Nanobody design against an N-acetyltransferase family protein

The target is an N-acetyltransferase family protein from Bacillaceae.

Target sequence: MSVYVSQKSNGKGIGSTLLQHLIEVSEKNGYWMLQGGIFPENTRSLLLHKKCGFREVGRRERIGKMDGVWRDTILVERRSSKVGIT

Starting nanobody, numbered sequentially along the chain: QVQLVESGGGLVQAGGSLRLSCAASGRTFGILIMGWFRQAPGKEREFVAAILWSGGETYYADSVKGRFTISRDNAKNTVYLQMNSLKPEDTAVYYCAAIRLPGSGRIPYYYQYWGQGTQVTVSS

Backbone model:
């Protein structure tokens, strides 16, 4: 499994423009669901994702180790309204 | 397991130009978007530019439109930022970022990677 760098407390790890674009690309590639992980303290990113249609699924405890510290993430997901409509 | 390495930063006089490079290595399949953010002292990190890995569509912050150009070399997994007509307010640490969506046929999970940053200083 890849170690990923999630957004830190700066609040602008993924901007509105990039997040909308990620959504568009995922739908163009036929994905009906898109998930990501956000640090709990990154409240600006949590709000941005909610505004872009992501739902907070739950908190994943100590799921990754970064700089010697085990970190939680908030699992977020977005169900497309355009793809996967049988 | 994606490493991003920026280069090309430095000191330049206002009106000058710099070209930043960011090379991606490791598990690079599924990279969808690469781009640049910057952070000036005492300010929040802000979006600068991004490019789609497939199709090459580009996006720019309003503050850099017409002055900065993002481009890519897919064979080298490298993105470039050509910065022209530089202003003192462009002074910042510039960070390369990548969005990877490897797609496994199940629920896709996007991954975000950041470089270490490269300093750009524009003197008046």

All structures and binding outcomes here are computed, and none has been measured.

Step 1 makes the binder mutations L32Y/Y110F. L32 in CDR1 rests on target V25. Y110 in CDR3 lies against target L22, L34, Q35 and G36, pairs backbones with Q35 and hydrogen-bonds to H49. Predicted affinity is lower than that of the starting design, which remains the current lead. The variant cannot be placed reliably; the missing hydroxyl at 110 or the added bulk at 32 could be responsible.

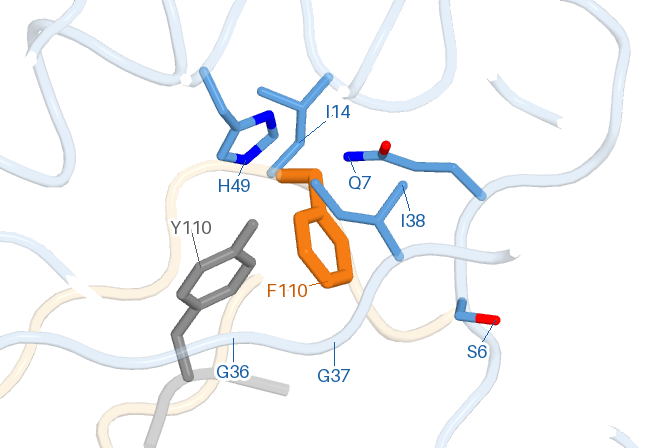
Y110F overlaid on the earlier pose, with the old side chain gray, the new one orange and target residues, including Q7, I14 and H49, blue. Here and below, any dashes link polar atoms that lie close in one sampled model; the text goes by what most predictions agree on, which may be fewer bonds.

Step 2 is I107M/Y109D in CDR3. I107 touches target M33 and Q35, while Y109 covers target Q35, G36 and L75 and hydrogen-bonds to the G37 backbone. According to the model, the pair decreases binding. The new contacts are uncertain, but a short, charged aspartate probably covers less surface than the ring.

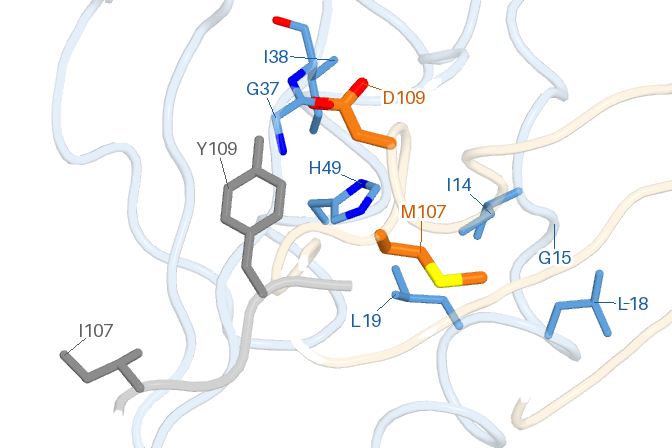
I107M/Y109D overlaid on the earlier pose, near target I14, L18 and G37.

Step 3 tries Y59I/L101R. Y59 in CDR2 leans on target H21, and L101 in CDR3 sits among target S26, Y31 and L34. Were the binder to take on both, the expected result would be a loss of binding. No dependable complex emerges. Arginine may bring charge into a spot better suited to a hydrophobic side chain.

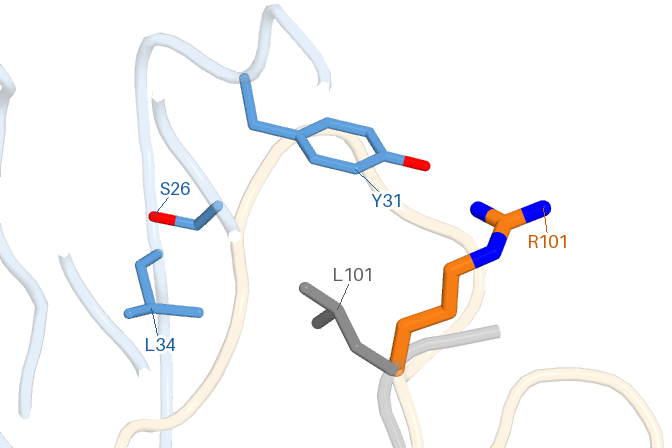
L101R on the earlier pose, with target S26, Y31 and L34.

Step 4 is Y111V/Y113P in CDR3. Y111 contacts target Y4, and Y113 only grazes target Y4 and V5. After these mutations, modelled affinity is lower. The binding geometry is unresolved, though valine offers less surface and proline may distort the base of the loop.

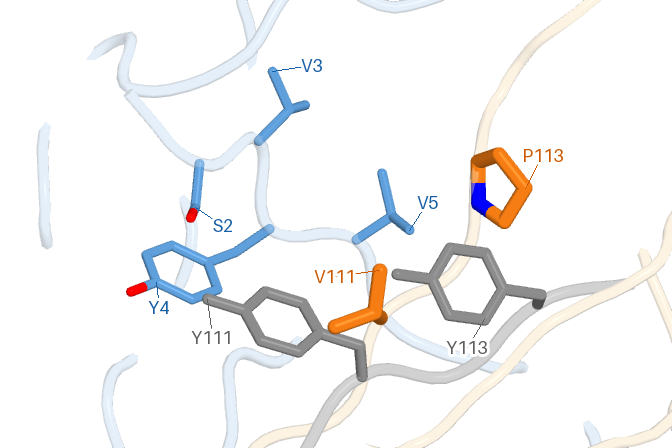
Y111V/Y113P beside target S2, V3, Y4 and V5.

Step 5 introduces I33V/L101F. I33 in CDR1 meets target H21 and L22, and L101 meets target S26, Y31 and L34. The computed binding call is a loss. The model settles on no clear arrangement. Both mutations stay hydrophobic, so size or shape may matter at one or both sites.

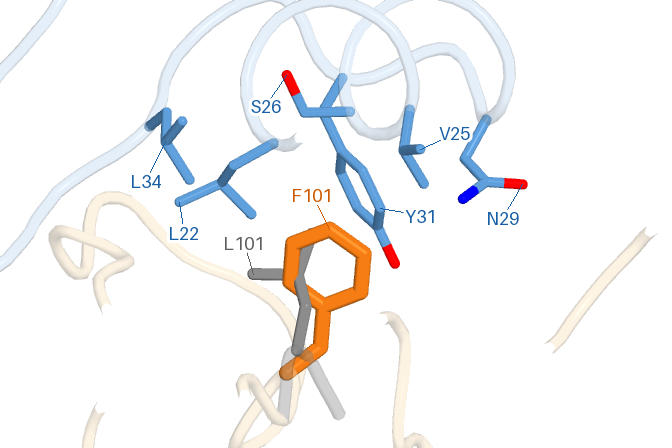
L101F on the earlier pose, among target L22, S26, Y31 and L34.

Step 6 is L52P/E57R in CDR2. L52 brushes target V25, and E57 has no consistent partner. Think of the pair as a predicted downgrade to binding. The variant has no trustworthy placement, and the sparse original contacts explain little. Proline might disturb the backbone leading into the loop.

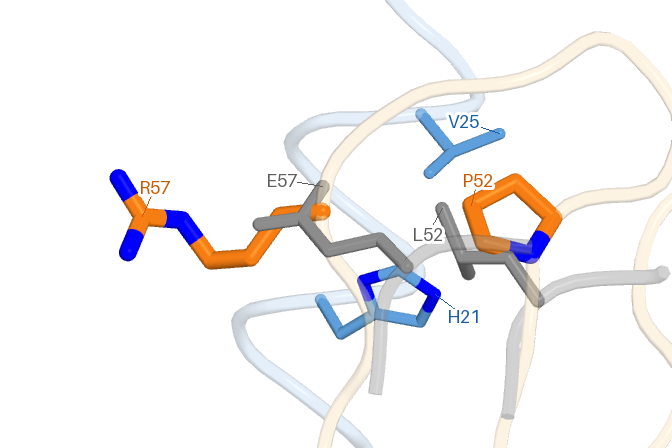
L52P/E57R with target H21 and V25.

Step 7 tests Y59W/Y110L, changing the binder's ring on target H21 and its ring between target L22, L34 and H49. The variant's computed affinity falls below that of the current lead. Its contacts cannot be assigned. Leucine lacks tyrosine's hydrogen-bonding tip, and tryptophan may be too large at 59.

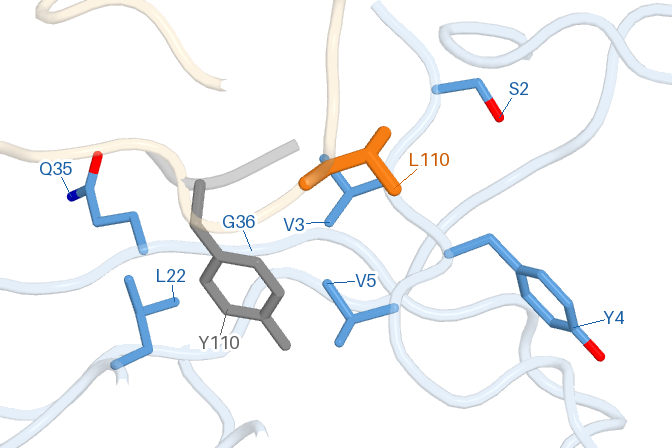
Y110L with target Y4, L22, Q35 and G36.

Step 8 is F29S/Y111F. F29 in CDR1 makes no lasting target contact, and Y111 lies on target Y4. The structural model has these mutations weakening binding. It offers no reliable complex to explain why; F29 might support the shape of CDR1, or the hydroxyl at 111 might matter.

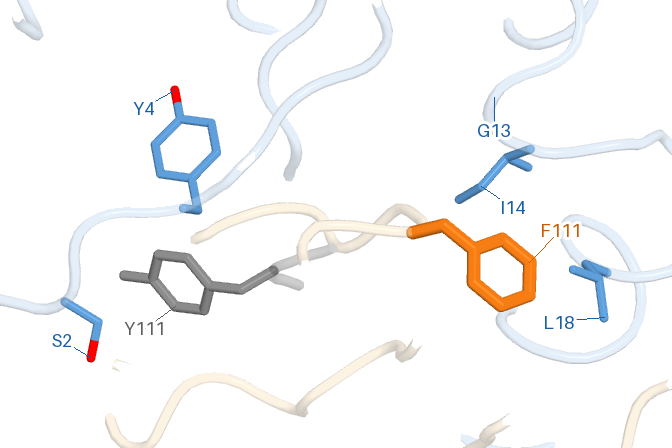
Y111F on the earlier pose, near target S2, Y4 and I14.

Step 9 makes G103H/I107L in CDR3. G103 skims target Y31, and I107 rests on target M33 and Q35. Adopting both would be expected to cost binding. The docking is uncertain, but the loop may have trouble accommodating a side chain at 103 or different branching at 107.

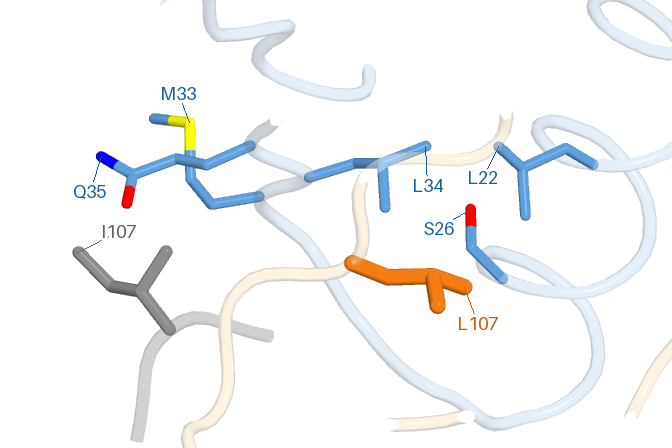
I107L on the earlier pose, beside target M33, L34 and Q35.

Step 10 is P108S/Y109N. P108 in CDR3 touches target Y31 and M33 and pairs backbones with Q35; Y109 spans target Q35 to G37 and L75. After the change, predicted affinity is about the same, and the current lead stays. N109 keeps only glancing contacts, and the binder's L101 and I107 lose some packing. However, S108 adds a backbone hydrogen bond with target M33, while binder G103 and R106 bond to target Y31 and W32, respectively. Serine has the backbone NH that proline lacks, so better pairing may offset the lost ring.

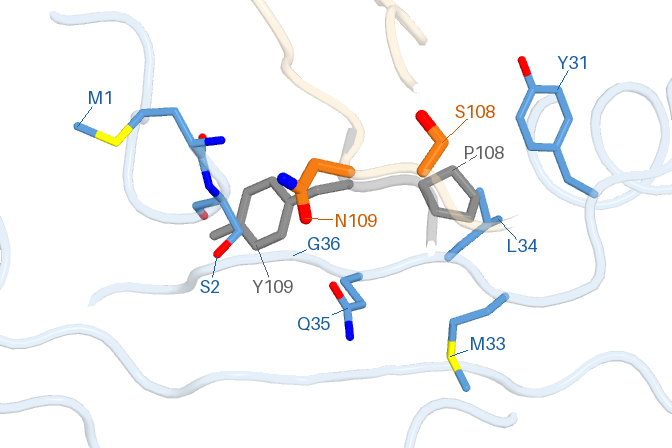
P108S/Y109N with target Y31, M33, Q35 and G36.

Step 11 tries L52R/G103V, at binder positions that only just reach target V25 and Y31, respectively. The predicted call is a loss of binding. No firm pose is found. This is another setback involving a side chain at 103, which hints that glycine suits the position, though neither step isolates it.

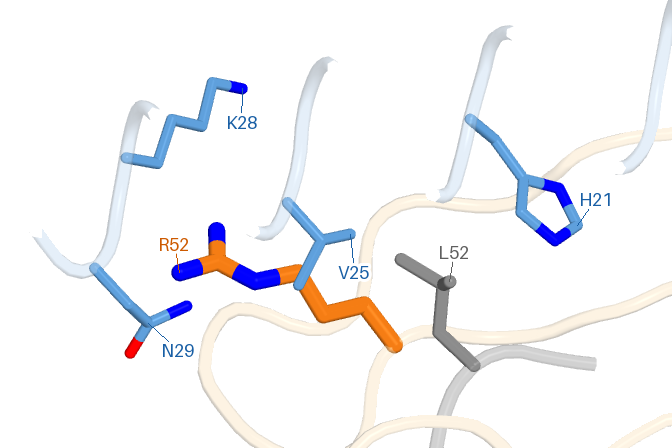
L52R near target H21, V25, K28 and N29.

Step 12 is Y109E/Q112L. Y109 lies over target Q35, G36 and L75, and Q112 in CDR3 hydrogen-bonds to target Q7 and touches I14. Think of this as roughly neutral for modelled binding; neither mutation is kept. E109 retains the contacts with target Q35, G36 and G37, trading L75 for a salt bridge to R60. L112 settles on target G13 and I14 without the Q7 bond. The gains and losses plausibly cancel.

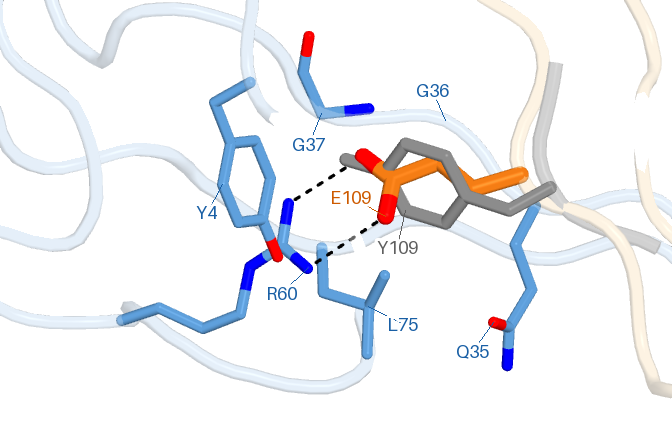
Y109E with target Q35, G37, R60 and L75.

Step 13 combines Y109N/Y110F. Both tyrosines lie along target Q35 and G36, hydrogen-bonding to target G37 and H49, respectively. Affinity appears lower in the prediction than for the current lead. The new interface is undetermined. Since Y109N is tolerated alongside P108S, the cause may be the lost hydroxyl at 110, the absence of serine's compensation, or both.

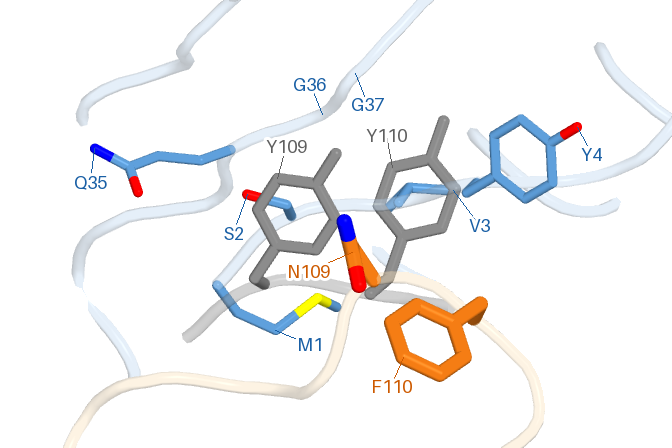
Y109N/Y110F near target Y4, Q35, G36 and G37.

Step 14 is S104G/R106G/P108G in CDR3. S104 and R106 have no stable target partners, while P108 sits on target Y31 and M33 and bonds to the Q35 backbone. According to the model, binding increases greatly, and this variant becomes the current lead. G106 now pairs with the backbone of target G30, W32 and M33, and G108 with that of M33 and Q35. Binder P102 and G103 gain bonds to target Y31, which G104 only grazes. Glycine's flexibility and the freed NH at 108 probably let the loop lie along the target strand, outweighing some lost packing at 107 and 109.

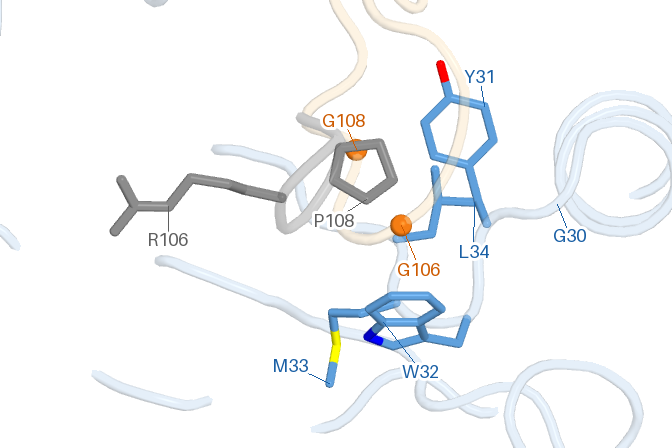
R106G and P108G alongside target G30, Y31, W32, M33 and L34.

Step 15 adds A50L/Y59F in CDR2. A50 scarcely reaches target L18, and Y59 rests on target H21. With both mutations, the expected result is improved binding, and they are carried forward. L50 and F59 each press on H21 in the target helix, although framework F37 and F47 lose contact with target I14 and L18, respectively. Leucine may fill space that alanine leaves open, but its share of the gain is unknown.

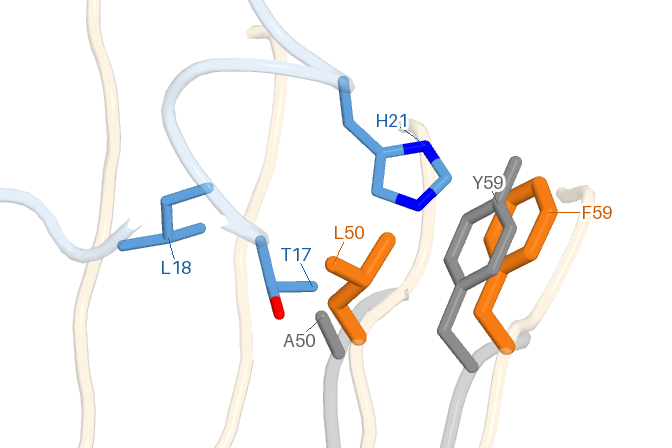
A50L/Y59F with target T17, L18 and H21.

Step 16 is S54R/Q112L. S54 in CDR2 has no regular contact; Q112 now touches target G13 and I14 and bonds to the I14 backbone. After these mutations, computed affinity is higher, and both join the current lead. R54 hydrogen-bonds to target N29, while L112 nestles against target Q7, G13 and I14 and pairs backbones with S6. Binder E57 also gains a salt bridge to target K28. Q112L is part of a neutral pair in step 12, so the benefit may depend on arginine's reach or on the remodelled CDR3.

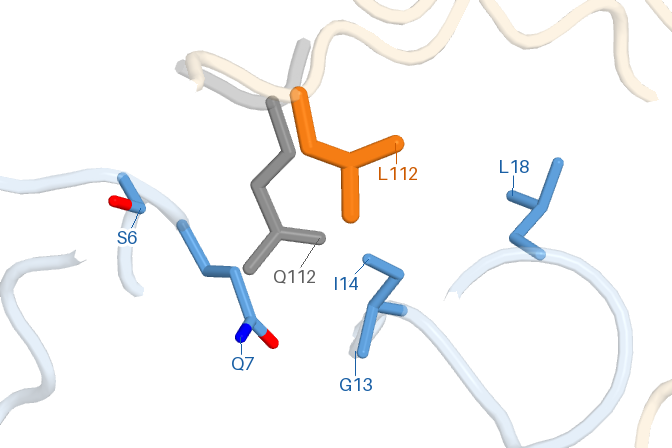
Q112L among target S6, Q7, G13 and I14.

Step 17 tests G106M/Y109N. G106 pairs with target G30, W32 and M33. Y109 now bonds to the backbones of target Y4 and G37 and also covers Q35, G36 and L75. The computed call is a large loss of binding. M106 touches target W32 but gives up the G30 bond, N109 barely reaches target Q35, and the salt bridge to target K28 disappears. Unlike in step 10, there seems to be no extra backbone pairing to pay for the missing ring.

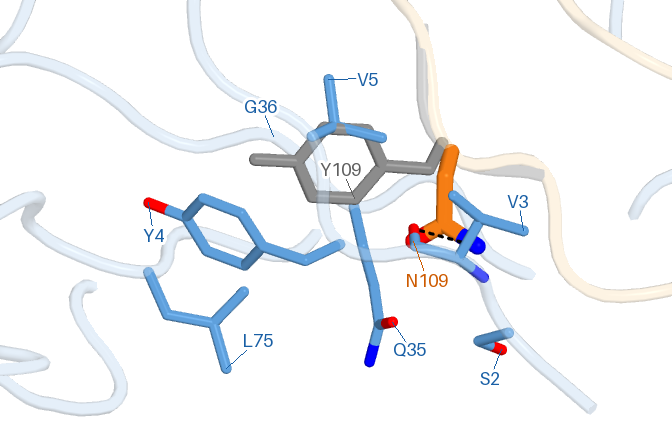
Y109N with target Y4, Q35, G36 and L75.

Step 18 is Y109W/Y110R. Y109 bridges target Y4 and G37, while Y110 sits among target S6, I14, L22, L34 and G36, with hydrogen bonds that include Q7 and H49. Think of the pair as a major downgrade to predicted binding. W109 keeps most of the packing but loses the hydrogen bonds. R110 still bonds to target Q35 and H49, yet lies against only L22. Arginine probably fills this largely hydrophobic site poorly, and tryptophan may add to the cost.

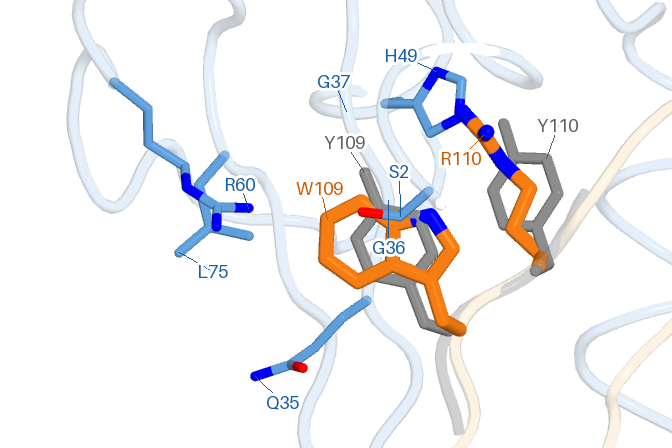
Y109W/Y110R near target Q35, G37, H49 and L75.

Step 19 makes G106V/Y110N, replacing the glycine paired with target G30, W32 and M33 and the tyrosine between target I14, L22, L34 and H49. Predicted affinity is far below that of the current lead. No credible pose results. Branched valine may resist the backbone shape glycine adopts, and asparagine is likely too small to replace the ring.

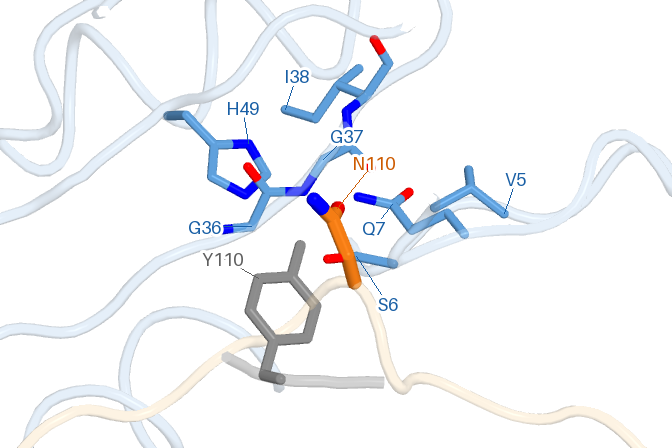
Y110N on the earlier pose, with target S6, Q7, G36 and H49.

The best design overall comes from step 16 and carries A50L/S54R/Y59F/S104G/R106G/P108G/Q112L. Its interface is modelled with confidence, and it is predicted to bind far better than the start.

Final sequence: QVQLVESGGGLVQAGGSLRLSCAASGRTFGILIMGWFRQAPGKEREFVALILWRGGETFYADSVKGRFTISRDNAKNTVYLQMNSLKPEDTAVYYCAAIRLPGGGGIGYYYLYWGQGTQVTVSS

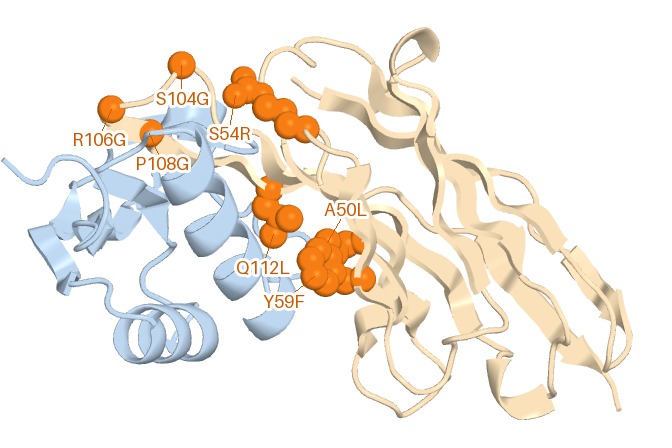
The whole final complex, with the target pale blue, the binder pale orange and side chains that differ from the start as orange spheres.

The predictions favor a CDR3 that pairs its backbone with the target from G30 to Q35, with glycines at binder positions 104, 106 and 108, which help as a group. Around them, they favor hydrophobic L101 and I107, and Y110 with its ring against target L22 and L34 and its hydrogen bond to H49. Every variant replacing Y110 fares worse, though always with a second mutation. Binder position 109 seems more tolerant in the starting loop, but tyrosine supplies both packing and hydrogen bonds in the remodelled one.

Along the target helix, the predictions favor nonpolar binder residues I33, L50 and F59 around target H21, with charged R54 and E57 reaching target N29 and K28. Binder L112 covers target G13 and I14. On the evidence of paired mutations, they argue against prolines at binder positions 52 and 113, side chains at 103, methionine or valine at 106, and extra bulk or charge at 101.